Substitutions in a minibinder against a DUF488 domain protein

An isoleucine sat in a loop of the target, a hydrophobic side chain at a site otherwise rich in arginine and lysine. The target was a DUF488 domain-containing protein from Actinomycetota, possibly one domain of it, and the binder had 69 residues. All structures and outcomes described here were computed, and none was measured.

Target sequence: MTATIVSVGYQGRSVDELIDVLRTGEVELLVDVRLNPISRKPGFSKKPLSQALAEAGIGYRHERALGNPRDNRDPFDRERYEAYLLEVGSAALVEMLELAKSVRIALLCFEREHSDCHRSCILDFAAQKHAVRMLKL

Starting binder sequence: SDNVSDKEAEELAQEMVDLAIDMKLDEKDAIDYYKELFVQLFGPNGDKDVFYDLFDRFLIKFRIEKAKQ

Predicted complex (target, then binder):
Amino acid sequence: MTATIVSVGYQGRSVDELIDVLRTGEVELLVDVRLNPISRKPGFSKKPLSQALAEAGIGYRHERALGNPRDNRDPFDRERYEAYLLEVGSAALVEMLELAKSVRIALLCFEREHSDCHRSCILDFAAQKHAVRMLKL
Amino acid sequence: SDNVSDKEAEELAQEMVDLAIDMKLDEKDAIDYYKELFVQLFGPNGDKDVFYDLFDRFLIKFRIEKAKQ
């Protein structure tokens, strides 16, 4: 049984455009993996985002433990994030994988490109555990 | 540019309050949290006067909200 996990970034998208993308992916739950779920981009801070998603019938959950640590930005160090994920984020990762067995989830961060974001590291770990397929949107 | 309309500043300040309440931060911790987020919100070359205006709006709204609790 292969779970599908969607990868999505909001760079260059309005909230309505994000919702359209999530519906194309048949996403039931957005898992926000930003360390700090606040943005100057209209509608992308935690509360307004979760409200817009709820109106569209899409769940929202913020997983701070899967966030990229503040001291690992500009530049992003993939190996440092992977160590953090195993050390601190592992319980959140296991919970995410269990949830993905029964609901279509998407991981959200800013970067439009999957490979530019720590969400790529999360999904690479998930694929190593087996039974996970990525859908990049 | 760092130009922030009055509407954008009011909305963002409220979102900052909502997040700080969600995180259960007291005033000192909320101040420290948002001082460290300046670069995320405004970039490394962000206009500090715009940030200080936003921050003042945040503090007023946060104190009002905490007084309700």
């Amino acid at each position: 049984m292969t779970a599908t996990i969607v990868s999505v970034g909001y760079q260059g998208r309005s909230v309505d455009e994000l919702i359209d993308v999530l519906r194309t992916g048949e996403v039931e739950l957005l898992v926000d993996v930003r360390l700090n779920p606040i943005s100057r981009k209209p509608g992308f801070s935690k509360k307004p985002l979760s409200q817009a998603l709820a109106e569209a019938g899409i769940g929202y959950r913020h997983e701070r433990a899967l966030g990229n640590p503040r001291d690992n930005r500009d530049p992003f160090d993939r190996e440092r994030y992977e160590a953090y994920l195993l050390e601190v984020g592992s319980a959140a990762l296991v919970e995410m994988l269990e949830l993905a067995k029964s609901v279509r989830i998407a991981l959200l961060c800013f970067e439009r490109e999957h490979s530019d974001c720590h969400r790529s590291c999360i999904l690479d770990f998930a694929a190593q555990k087996h039974a996970v397929r990525m859908l990049k949107l | 540019s760092d130009n922030v309309s009055d509407k954008e500043a009011e909305e963002l300040a409220q979102e900052m309050v909502d997040l700080a309440i969600d995180m259960k931060l007291d005033e000192k911790d909320a101040i420290d949290y948002y001082k460290e987020l300046f670069v995320q919100l405004f970039g490394p070359n962000g206009d500090k006067d715009v940030f200080y205006d936003l921050f003042d709006r945040f503090l007023i709204k946060f104190r009002i909200e905490k007084a309700k609790q």

That isoleucine, the target's I38, met L12, M16 and L19 from the binder's first helix and Y34 and L41 from its second. Around them, the binder's E8, D18, D22 and E36 formed salt bridges with the target's R40, K47, K46 and R70, respectively. Each mutant was made from the best design so far, called the parent sequence, and compared with it. All substitutions were in the binder.

The first mutant combined D2->W, at a loop residue that grazed target R40, with E36->Y, at the second-helix partner of target R70. Predicted affinity was lower, and the parent sequence stayed. W2 rested against R40, while Y36 lay along R70 and hydrogen-bonded to it. These contacts may not have made up for the salt bridge, or for removing negative charge near a basic surface.

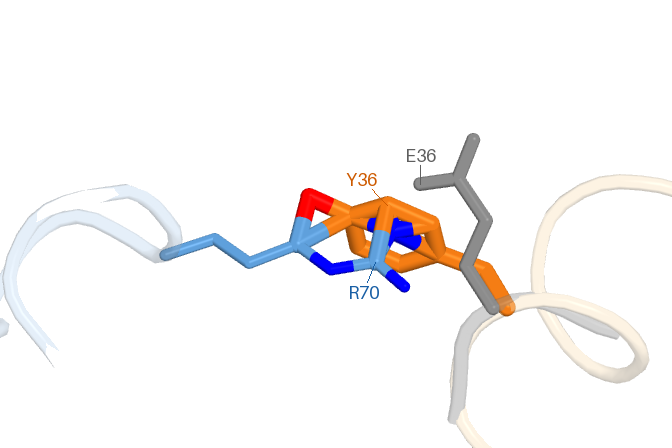
E36->Y beside target R70, with the old side chain in gray, the new one in orange and target residues in blue. In every panel, a dashed line is a polar contact in that particular model; the text counts only contacts that most of the models share.

Next, D22->E lengthened the first-helix acid paired with target K46, and F42->E replaced a second-helix ring lying against target R40. The pair was predicted to be very harmful and was dropped. The mutant had no reliable binding pose. Glutamate could in principle pair with arginine, but the ring's broad nonpolar face may have mattered more.

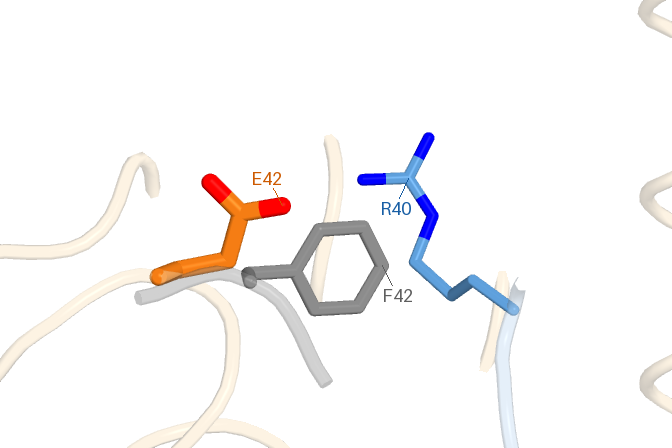
F42->E near target R40, with the mutant overlaid on the parent's pose.

L12->I and E15->P both altered the first helix, where L12 touched target I38, and E15 hydrogen-bonded to target S45 and touched P48. Predicted affinity fell sharply, and no dependable pose emerged. Proline lacks the backbone hydrogen that a helix needs, and isoleucine branches close to the backbone, so either could have disturbed this segment.

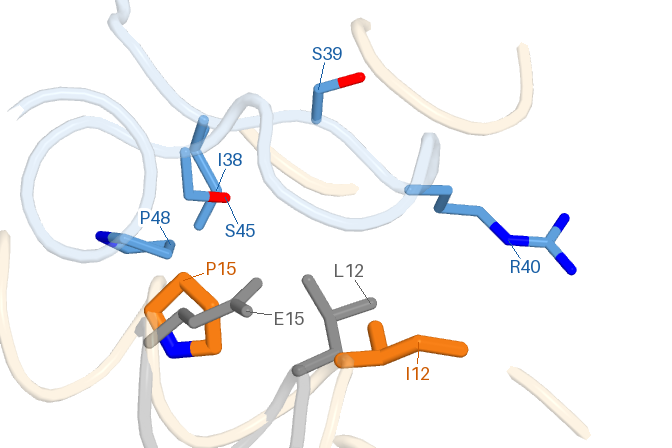
E15->P and L12->I overlaid on the parent's pose, near target I38, R40, S45 and P48.

D18->K reversed the charge facing target K47, while L41->F enlarged a side chain nestled against target I38 and R40. This mutant was also set aside, with far lower predicted affinity and an uncertain placement. Repulsion between lysines and crowding by the ring were both plausible causes.

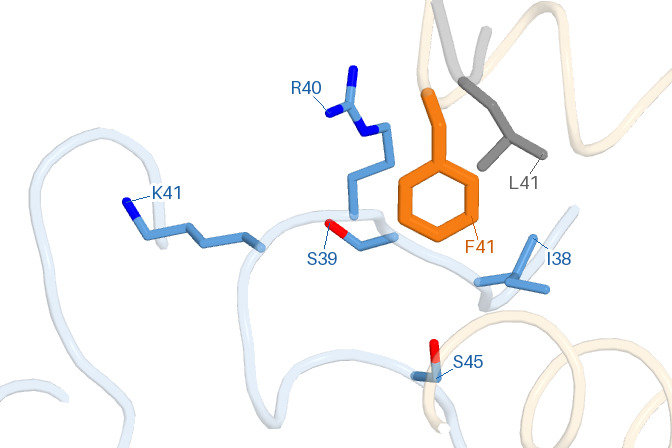
L41->F overlaid on the parent's pose, near target I38, S39 and R40.

E15->D shortened the acid beside target S45 and P48, and K28->A trimmed a second-helix residue with no stable target contact. Together they were predicted to be helpful, and the mutant became the parent sequence. D15 kept the glutamate's contacts, and binder D22 now packed against target K46 as well as pairing with it. The shorter acid may have fitted more snugly, or losing a lysine may have suited the basic site; the effects were not separated.

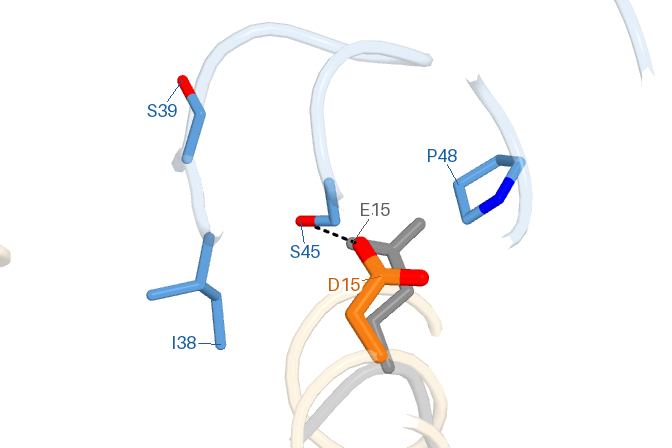
E15->D beside target S45 and P48.

In the following mutant, D22->M removed the charge paired with target K46, and L37->V shortened a second-helix residue resting on target N36. The combination was predicted to be strongly harmful and was not kept. With no trustworthy pose to inspect, poorer fit against K46 or N36 could only be suspected.

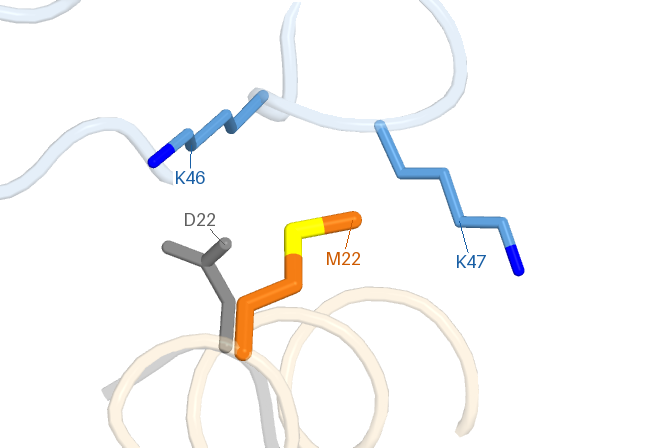
D22->M near target K46 and K47, overlaid on the parent's pose.

Q40->A removed an amide hydrogen-bonded to target N36, and L41->W put a large ring where leucine had met target I38 and R40. Predicted affinity was much lower. A40 only brushed target R70 and R73, while W41 touched I38, S39 and R40, and binder D22 stopped packing against target K46. The ring's added contact apparently did not repay the lost hydrogen bonding, and its bulk may have shifted the binder.

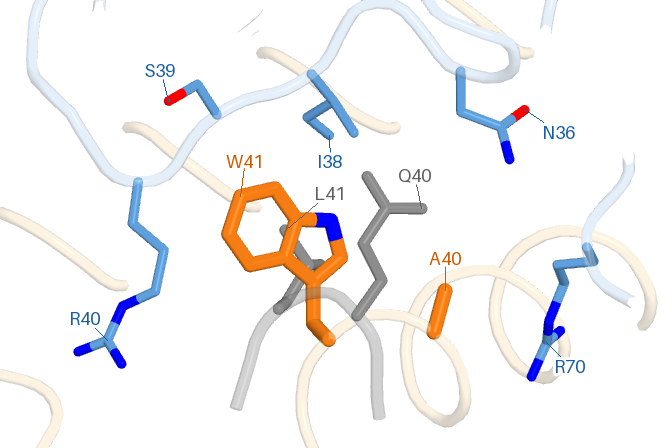
L41->W and Q40->A near target N36, I38, S39, R40 and R70.

E36->N neutralized the partner of target R70, and F42->K placed a positive charge where the ring had lain against target R40. A steep drop in predicted affinity ruled this mutant out. Its pose was unresolved, but both substitutions made the binder more positive opposite arginines, and one also gave up aromatic packing.

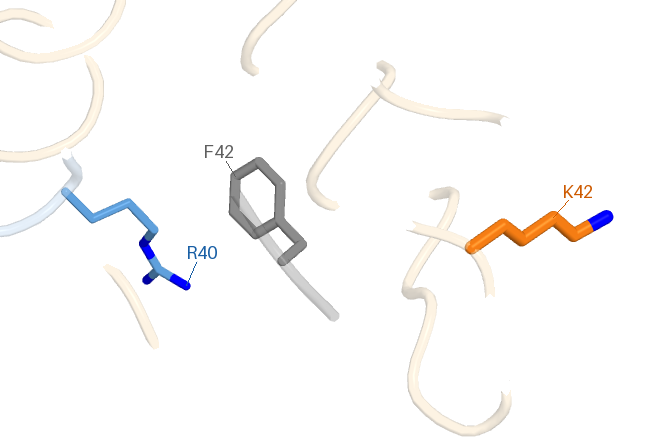
F42->K near target R40, overlaid on the parent's pose.

V4->S changed a loop residue in faint contact with target R40, and D22->Q changed the acid held against target K46. The pair was predicted to be highly harmful, leaving no credible pose. D22 was the likelier source because its contact was more substantial, and glutamine matched neither its length nor its charge.

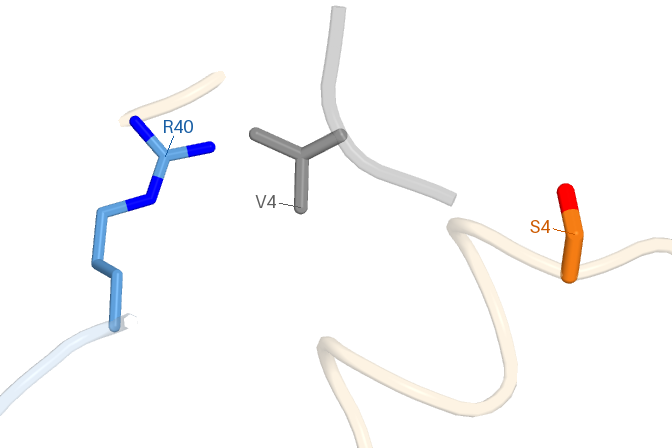
V4->S near target R40, overlaid on the parent's pose.

Two first-helix salt bridges were altered together, E8->D at target R40 and D18->N at target K47. Although both substitutions were chemically modest, predicted affinity was far lower and the binder could not be placed reliably. Aspartate may have fallen short of R40, while asparagine offered K47 no charge.

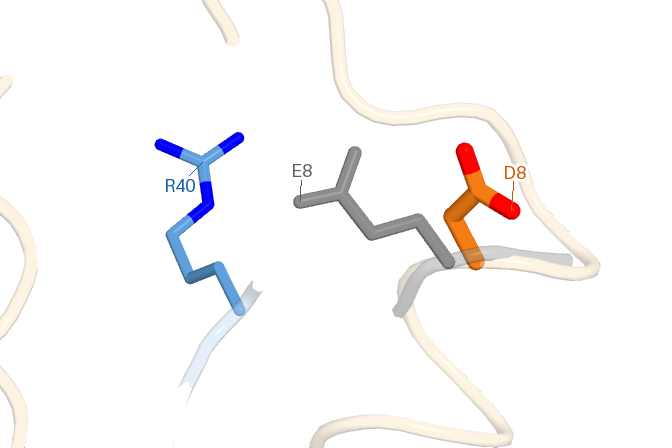
E8->D near target R40, overlaid on the parent's pose.

L12->A and Y34->H changed residues that reached target I38 from different helices. This mutant fared much worse in predicted affinity and gave no convincing complex. A smaller residue and a more polar ring may have weakened the nonpolar surface around I38, or the packing between the binder's own helices.

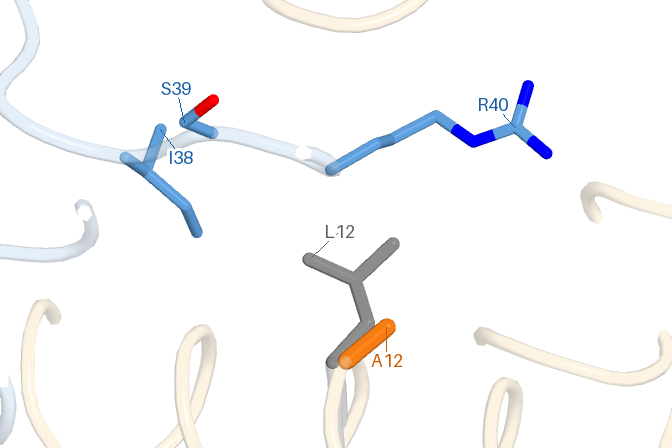
L12->A near target I38, S39 and R40, overlaid on the parent's pose.

D18->E extended the acid facing target K47, and L37->D put a charge in place of the leucine against target N36. They were predicted to be very harmful, and the pose was again uncertain. Like valine earlier, aspartate lacked leucine's reach, and shielding its charge from water would probably have been costly.

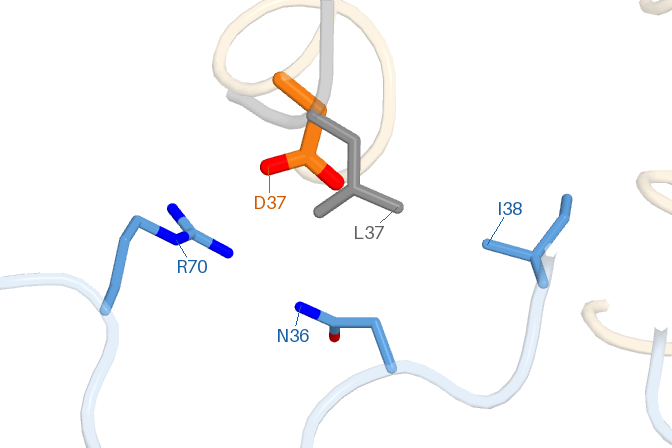
L37->D near target N36, I38 and R70, overlaid on the parent's pose.

D22->N removed the charge opposite target K46, while E36->R reversed the one opposite target R70. Predicted affinity dropped steeply, with no settled pose. Neither salt bridge could survive, a likely explanation. Every mutant at positions 22 and 36 had now done worse, though each carried a second substitution.

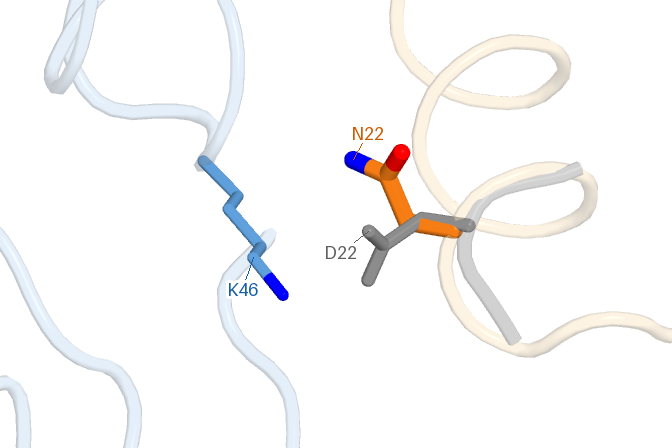
D22->N near target K46, overlaid on the parent's pose.

L12->I returned, this time with L19->M; both leucines touched target I38, and L19 also met P37. Despite preserving hydrophobic character, the pair was predicted to be severely harmful. No reliable pose was found, but the result suggested that side-chain shape mattered at one or both positions.

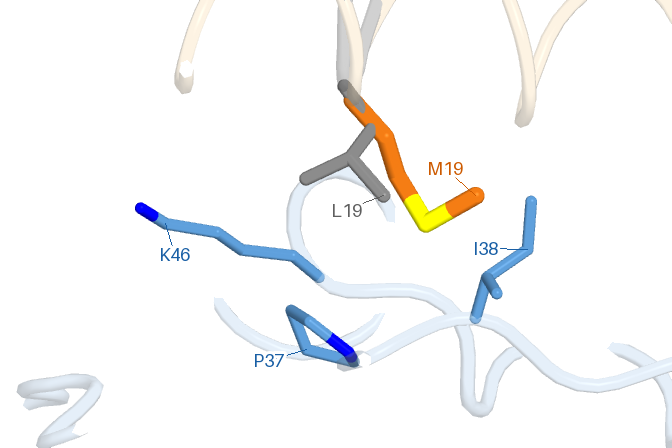
L19->M near target P37, I38 and K46, overlaid on the parent's pose.

V4->Q replaced the loop valine that skimmed target R40, and Y34->F removed the hydroxyl from a ring touching target I38. Predicted affinity was higher, and this mutant became the parent sequence. Neither new residue held a steady target contact. Elsewhere, binder L19 reached target K46, and binder E36 gained a hydrogen bond to target N36 and a salt bridge with R64. Binder D18 lost its salt bridge with target K47, and D22 its packing against target K46. The benefit was probably indirect, perhaps because a less polar ring let the helices settle differently.

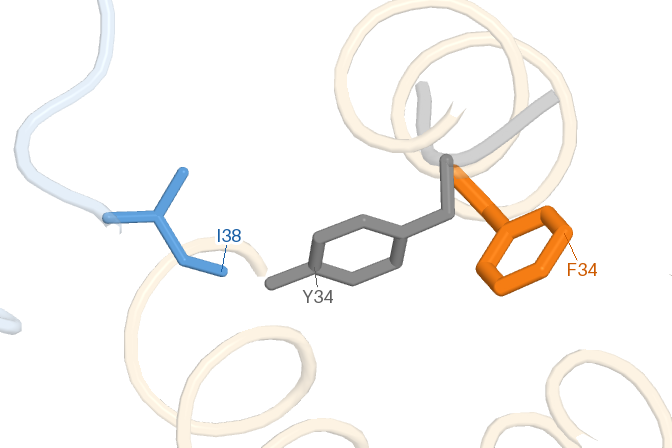
Y34->F near target I38.

Q4->V restored the loop valine, and V17->A trimmed a first-helix residue; neither Q4 nor V17 had steadily touched the target. The substitutions were predicted to be helpful and were carried into the parent sequence. V4 again grazed target R40, and binder N3 gained a backbone hydrogen bond to that arginine. A17 stayed out of contact, though alanine's preference for helices may have contributed.

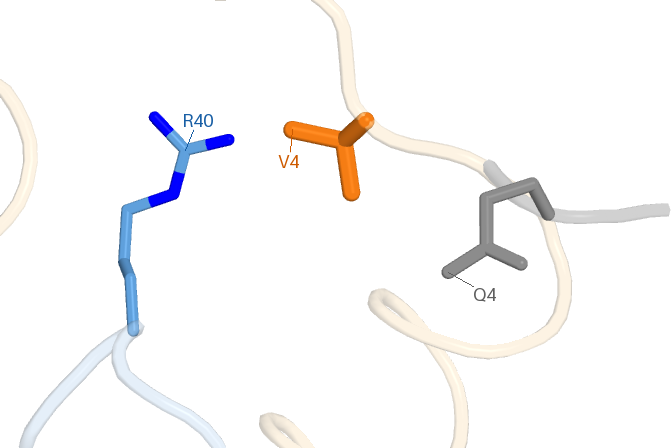
Q4->V near target R40, with the previous binder overlaid on the new pose.

L19->R introduced a charge against target P37, I38 and K46, while M23->L changed a first-helix residue resting on target R64. Much lower predicted affinity left the parent sequence in place. The pose was indeterminate, but arginine seemed a poor match for a nonpolar patch bordered by lysine.

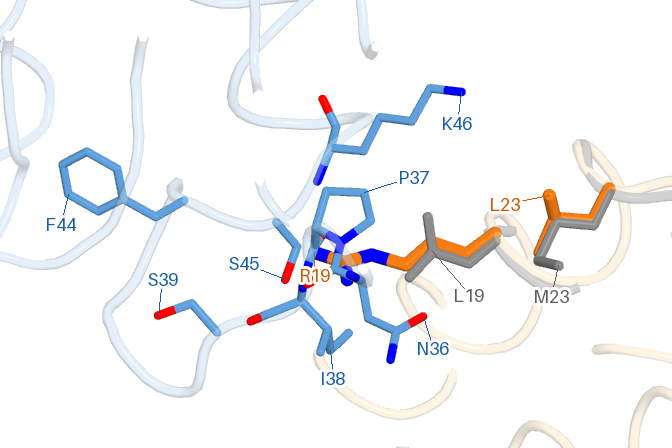
L19->R and M23->L overlaid on the parent's pose, near target P37, I38 and K46.

M16->A shortened a residue touching target I38, and L41->I reshaped one touching target I38 and S39. The pair was predicted to be harmless but brought no gain, so it was not adopted. A16 retained only a slight contact with I38, and I41 met I38 and R40. Binder D15 traded its contact with target P48 for one with I38, which may have compensated for the missing methionine.

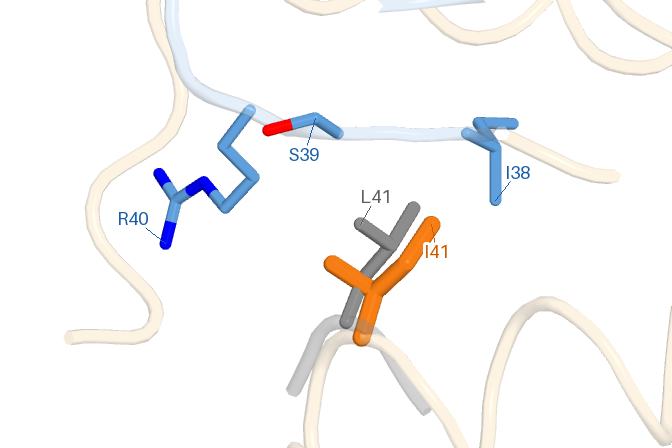
L41->I near target I38, S39 and R40.

L12->F and F42->L exchanged side chains between two positions that both now rested on target R40. The swap was predicted to be very harmful. Both new residues still touched R40, as did binder L41, but binder E8 lost its salt bridge to it, and D15 shifted from target P48 to I38. The rearranged packing may have drawn the arginine away from its acidic partner.

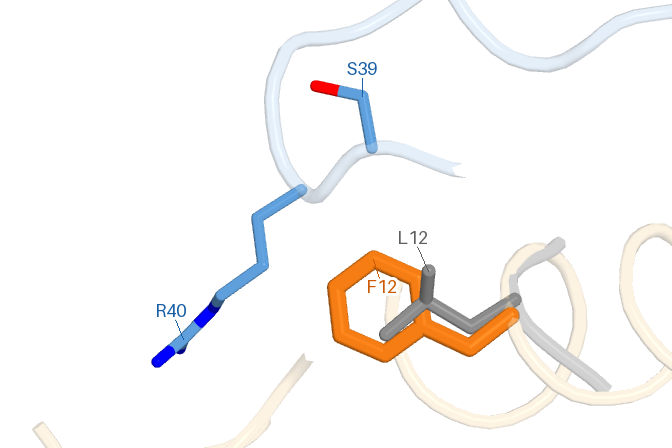
L12->F near target S39 and R40.

The best design overall therefore carried E15->D, V17->A, K28->A and Y34->F. Its predicted affinity was far higher than that of the starting binder, and its interface was modelled with confidence.

Final binder sequence: SDNVSDKEAEELAQDMADLAIDMKLDEADAIDYFKELFVQLFGPNGDKDVFYDLFDRFLIKFRIEKAKQ

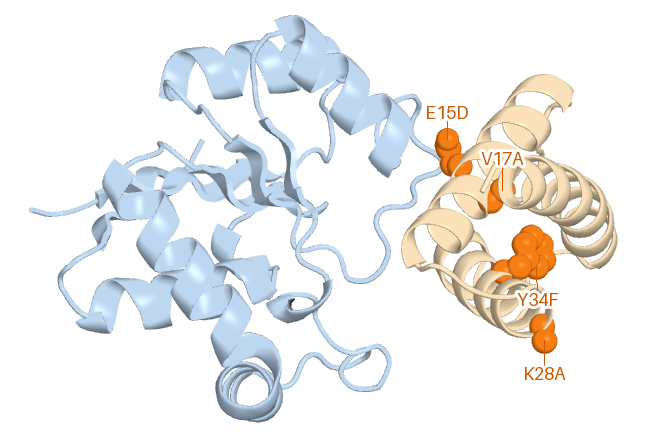
The final complex, with the target in pale blue, the binder in pale orange and side chains that differ from the start as orange spheres.

The predictions favored a close-fitting nonpolar center bordered by acids, although paired substitutions left individual contributions uncertain. Binder L19, L37 and L41 covered target I38, with L41->I and M16->A tolerated together. Target R40 was best served by binder L12 and F42 for packing, E8 for charge and the N-terminal backbone for hydrogen bonds. Target N36 was suited by hydrogen bonds from binder Y33, E36 and Q40. At the rim, the favored arrangement put binder D15 against target S45, D18 beside K47, D22 opposite K46 and E36 opposite R70. Away from the contacts, it had alanine at binder positions 17 and 28 and phenylalanine at 34.

The predictions argued against positive charge facing the target's lysines and arginines, charged residues in the nonpolar center, proline in the first helix, and large rings at binder position 41. They also favored keeping the shapes of L12, L19, L37 and F42, since mutants carrying even similar hydrophobic side chains there had much lower predicted affinity.